# A minibinder against a Mucilaginibacter lipocalin-like protein

An aspartate on a strand, close to a leucine and an isoleucine, gave this site on a lipocalin-like domain-containing protein from Mucilaginibacter its mix of charge and nonpolar surface. All structures and binding effects described here were computed rather than measured, and may be mistaken.

Target sequence: MKKTLSIVLFSATILLAACTKKSDDPVIPSNSWSLNGTEHVVANTSRTIGPNSETAILYKDDTEGGKATVSLSFKTLPAASGSYQLVASNASLTDNQCHITLTNDNGNTAYFTGDPVAVDVLVTANNQVIVNIPEINVAVPSPGDTYKFKASLYEK

Starting binder, 63 residues: NSDDDEENEELIRMIQRMIKRLPPYAQRMFRRMLKNVRKHGGSRKALRDLLKQMMEVYEQLNQ

Binder helix 2 lay across that aspartate, target D120, and nearby L122. Helix 3 ran from the target's D25–S30 loop to the strands bearing I130 and Y154. Each candidate was built from and compared with the baseline, the best design up to that point.

## Helix 3 and the strand surface

The first edit, Q60->L, replaced a helix 3 glutamine that only grazed target T124, I130 and Y154. Predicted binding improved greatly. The leucine settled against I130 and Y154, probably because a nonpolar side chain covered them better than an amide could. This candidate became the baseline.

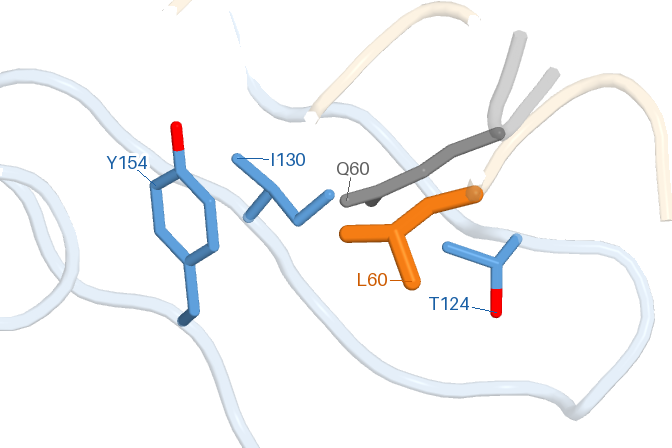
Binder Q60->L beside target T124, I130 and Y154, with the old side chain gray, the new one orange and target residues blue. Here and below, any dashes link polar atoms that lie close in one sampled model; the discussion ignores those that don't recur across predictions.

The next candidate combined V37->I and Q53->M. Binder V37 had brushed target P26 and V27, while Q53 hydrogen-bonded to target S152, Y154 and the I28 backbone. The pair amounted to a large predicted setback and was dropped. The pose shifted, with I37 against target V27 and M53 against S30 and S152, and binder K45 lost its salt bridge to target D25. Giving up the glutamine's hydrogen bonds for little new packing may have contributed, but neither edit was tested alone.

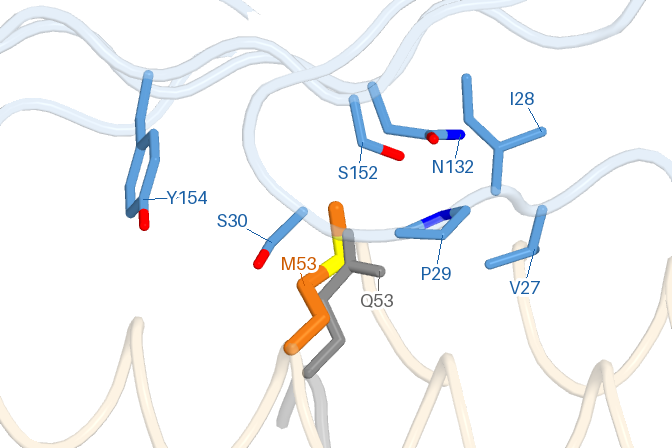
Binder Q53->M among target I28, S30, S152 and Y154.

## The edges of the interface

Y25->D replaced a helix 2 tyrosine that rested on target S81 and G82. Here the edit raised predicted binding, and it was carried forward. The aspartate kept only the S81 contact, so the contacts did not explain the gain.

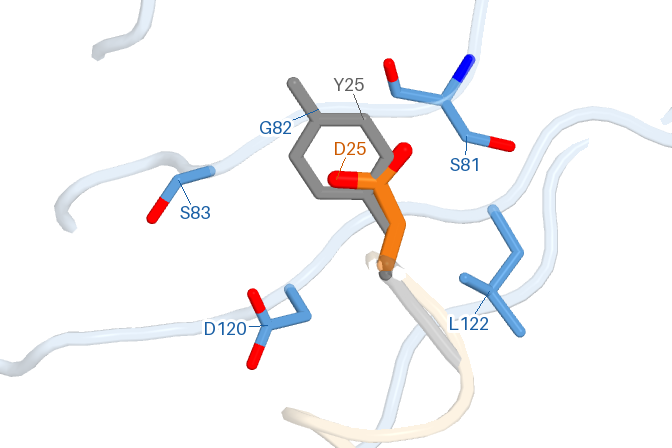
Binder Y25->D near target S81, G82 and S83.

K45->S shortened the helix 3 lysine that formed a salt bridge with target D25. The variant was predicted to bind about as well as the baseline, which stayed in place. The serine scarcely reached that aspartate, suggesting that the bridge was worth little, as is common for solvent-exposed ion pairs.

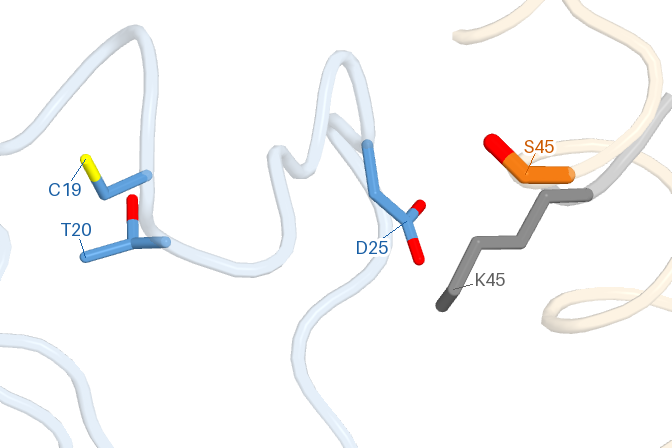
Binder K45->S near target C19, T20 and D25.

R32->F and Q63->L came together. Binder R32, in helix 2, had touched target A118 and formed a salt bridge with D120, and the terminal Q63 had hydrogen-bonded to target N126. The effect on predicted binding was negative, and both were discarded. F32 lay against target P134, while L63 had no lasting contact. Either lost polar interaction could have been responsible.

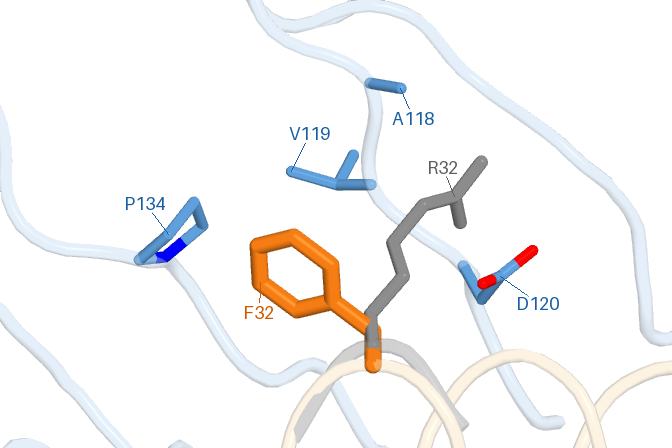
Binder R32->F with target A118, D120 and P134.

Q16->R altered a helix 1 residue with no stable target contact. Predicted binding remained comparable, and the edit was not kept. The arginine also stayed clear of the target, presumably too distant for its charge to matter.

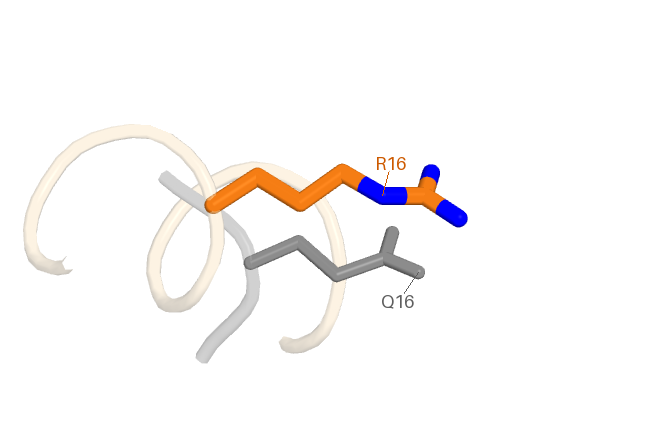
Binder Q16->R, with no target residue close enough to be drawn.

## Helix 2 and the neighboring loop contacts

M29->F replaced a helix 2 methionine that lay against target D120, L122 and N132 and made a backbone hydrogen bond to D120. The result was a predicted setback, and the baseline stood. The ring additionally reached target I130 and V131, but the backbone bond disappeared, as did the links from binder Q53 to target S152 and from binder L61 to target T124. A rigid ring probably fitted less easily than flexible methionine and disturbed contacts elsewhere.

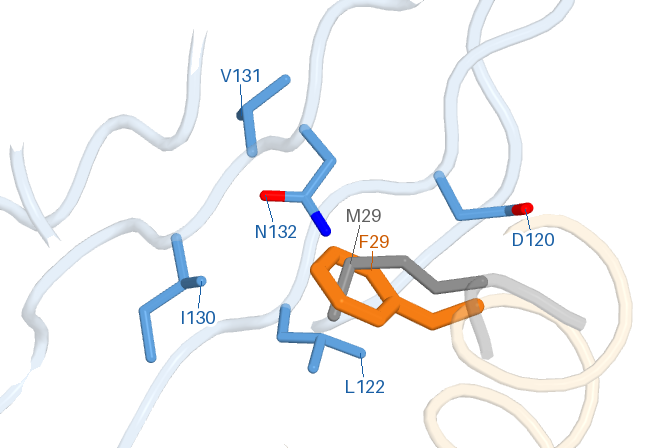
Binder M29->F against target D120, L122, I130, V131 and N132.

N36->R lengthened a helix 2 residue that barely reached target P26. Here the edit kept predicted binding steady and was not adopted. The arginine lay against target P26 and P134 and hydrogen-bonded to N132. The cost of immobilizing a long side chain may have offset these contacts.

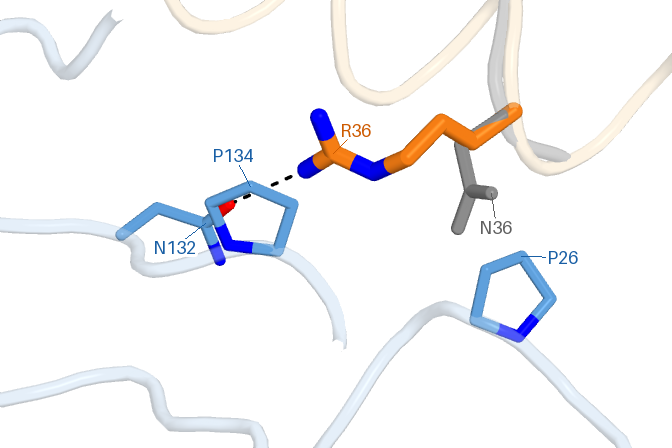
Binder N36->R with target P26, N132 and P134.

K45->R exchanged the lysine paired with target D25 for another positive residue. This variant was expected to bind about the same, so the lysine stayed. Arginine preserved the salt bridge, but as with serine, the position appeared to matter little.

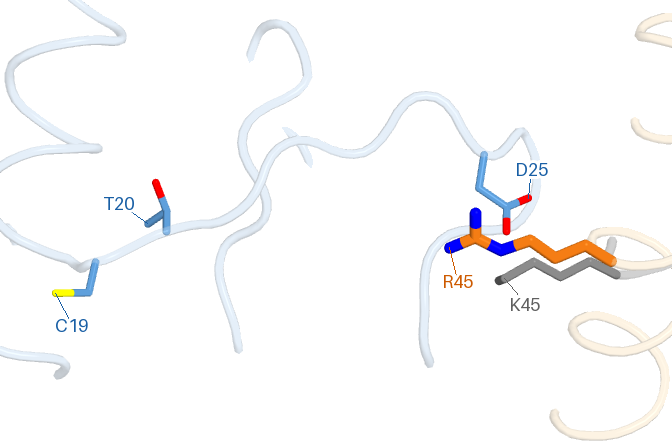
Binder K45->R near target C19, T20 and D25.

Another candidate paired K20->R, at a helix 1 position without lasting target contact, with M29->F, at the methionine over target D120, L122 and N132. The computed effect on binding was negative, and the pair was rejected. R20 stayed off the target, while F29 reproduced the contact gains and losses it had caused at the interface alone, making it the likely cause.

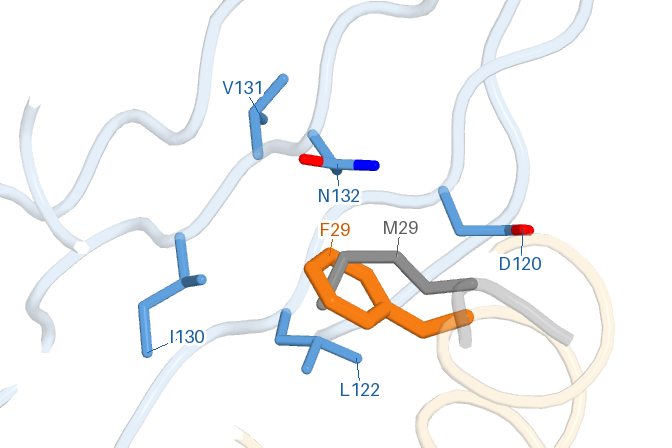
Binder M29->F, made together with K20->R, beside target D120, L122, I130 and N132.

N36->W placed a large aromatic residue where asparagine had skimmed target P26. Modelled binding remained comparable, and the baseline was unchanged. Tryptophan touched target P26, I28, E135 and K150, but binder K45 and D49 lost their contacts with the target loop. The gains and losses may have cancelled.

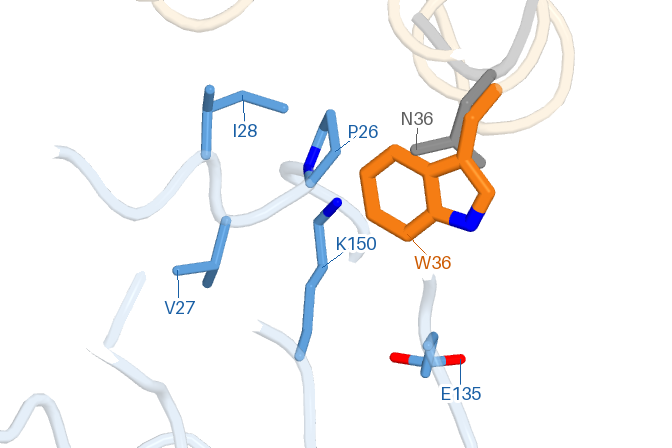
Binder N36->W among target P26, I28, E135 and K150.

R32->K and A46->F were then combined. Binder R32 had contacted target A118 and paired with D120, and A46, in helix 3, had touched target P26. Together they made a neutral change in predicted binding and were not retained. K32 kept the salt bridge without the A118 contact, and F46 covered target D25 and P26. This was consistent with either positive side chain serving at position 32, although opposing effects could not be excluded.

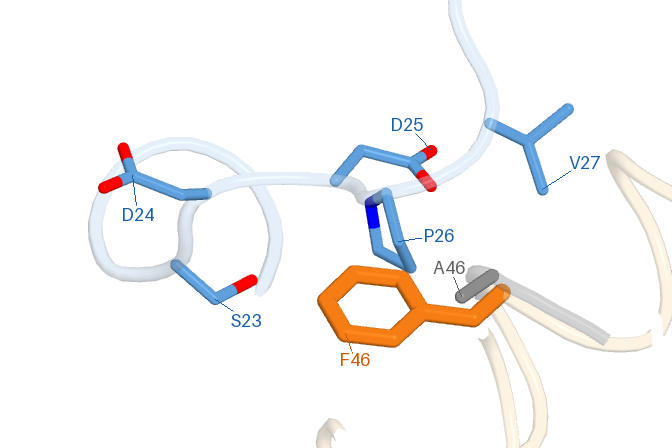
Binder A46->F along the target loop from S23 to V27.

## Between the target's loop and strands

The next candidate joined N36->R with Q53->F. Binder N36 had only marginal contact with target P26, whereas Q53 hydrogen-bonded to target S152 and the I28 backbone. Here the edits raised predicted binding, and both entered the baseline. R36 again met target P26, P134 and N132, and F53 lay against S30, I130 and S152. Binder M33 and V37 gained contact with target V27, while M29 lost its backbone bond to D120.

Because N36->R alone had been neutral, the gain probably depended on F53, alone or in cooperation with R36. Unlike the earlier methionine, the ring reached target I130, which may have repaid the lost hydrogen bonds.

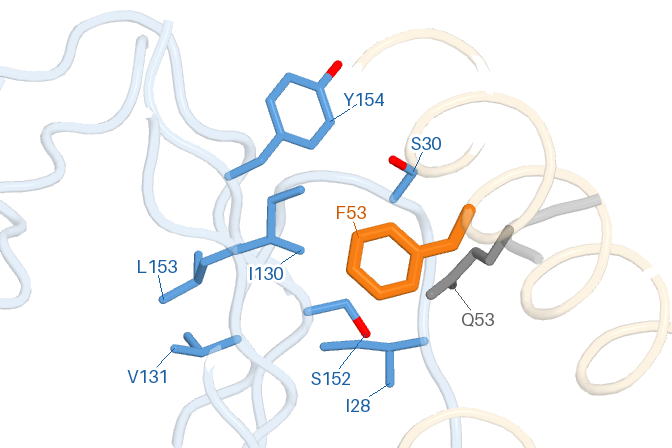
Binder Q53->F among target S30, I130, S152 and Y154.

K45->R was tried on this baseline, where the lysine only brushed target D25 and P29. The variant was predicted to bind about equally well and was set aside. Arginine made only faint contact with target D25, again suggesting a peripheral position.

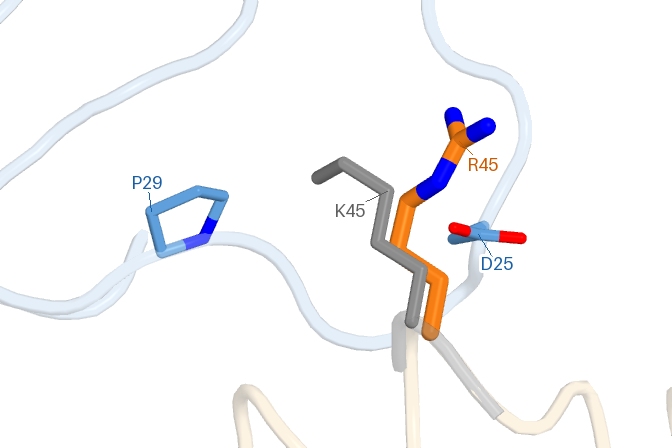
Binder K45->R near target D25 and P29.

M29->F was also repeated, with the methionine now resting on target D120, L122, V131 and N132. Its effect on predicted binding was negative, and methionine stayed. The ring touched the same residues, but the pose shifted and binder R28 lost both its salt bridge to target D120 and its hydrogen bond to S83. Once more, the ring seemed to be accommodated at the expense of other contacts.

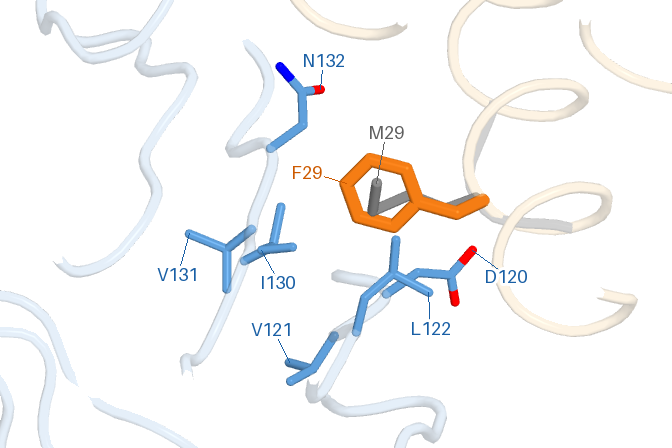
Binder M29->F near target D120, L122, V131 and N132, with the old binder laid onto the new pose.

L50->R replaced a helix 3 leucine that sat against target V27. Predicted binding deteriorated sharply, and the edit was rejected. The complex could not be modelled reliably, so the new contacts were unknown. A long, charged side chain plausibly suited this nonpolar spot poorly, or disrupted the binder's own helix packing.

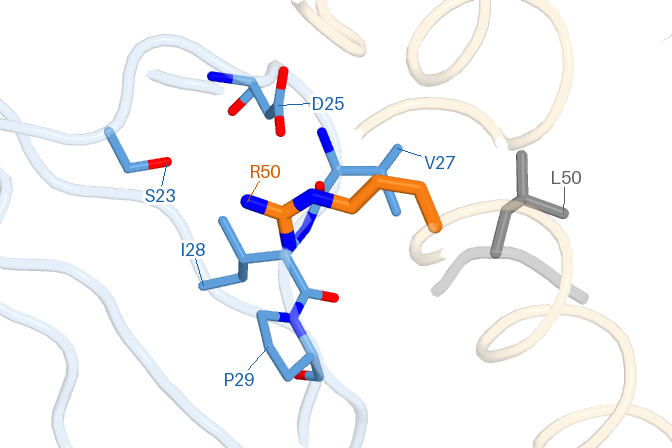
Binder L50->R near target V27, I28 and P29, with the variant laid onto the earlier design's pose.

D49->H changed a helix 3 aspartate lying against target I28 and P29. The outcome was a neutral change in predicted binding, and the baseline was kept. In a shifted pose, histidine retained those contacts, touched target V27 and hydrogen-bonded to its backbone. The added bond may simply have replaced one with water.

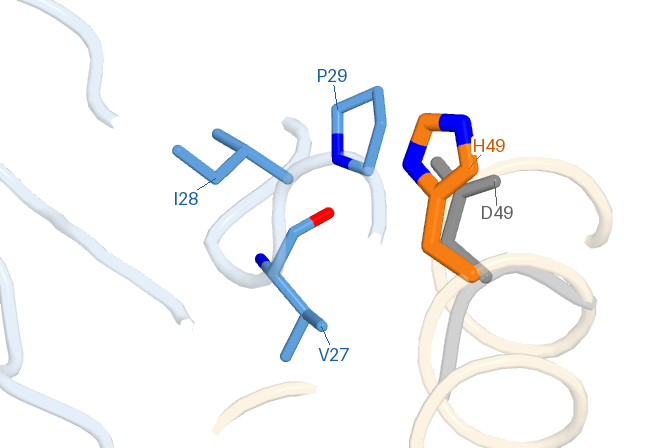
Binder D49->H beside target V27, I28 and P29, with the old binder laid onto the new pose.

## The resulting interface

The best design carried Y25->D, N36->R, Q53->F and Q60->L. It was predicted to bind far better than the starting design, and its interface was modelled with confidence.

Best design: NSDDDEENEELIRMIQRMIKRLPPDAQRMFRRMLKRVRKHGGSRKALRDLLKFMMEVYELLNQ

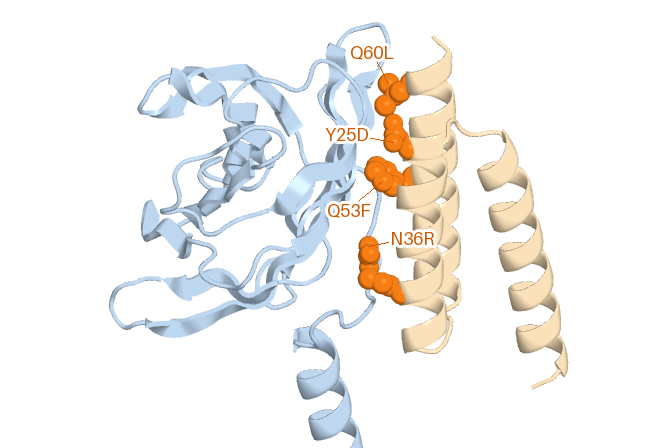
The whole final complex, with the target pale blue, the binder pale orange and side chains that differ from the start as orange spheres.

## What the predictions favored

The predictions favored nonpolar coverage of target I130 and Y154 by helix 3. Binder L60 gave the clearest gain, and F53, tested only alongside R36, joined V57 against I130. Binder L50 covered target V27, where arginine was strongly disfavored.

On helix 2, the favored arrangement placed flexible M29 over target L122 and N132, flanked by positive side chains at binder positions 28 and 32 that paired with target D120. Aspartate was preferred to tyrosine at binder position 25, for reasons that remained unclear.

Phenylalanine at binder position 29 was consistently worth avoiding, and the pairs V37->I with Q53->M and R32->F with Q63->L were also disfavored. Single edits at binder positions 16, 36, 45 and 49 left predicted binding about the same, even when they added contacts.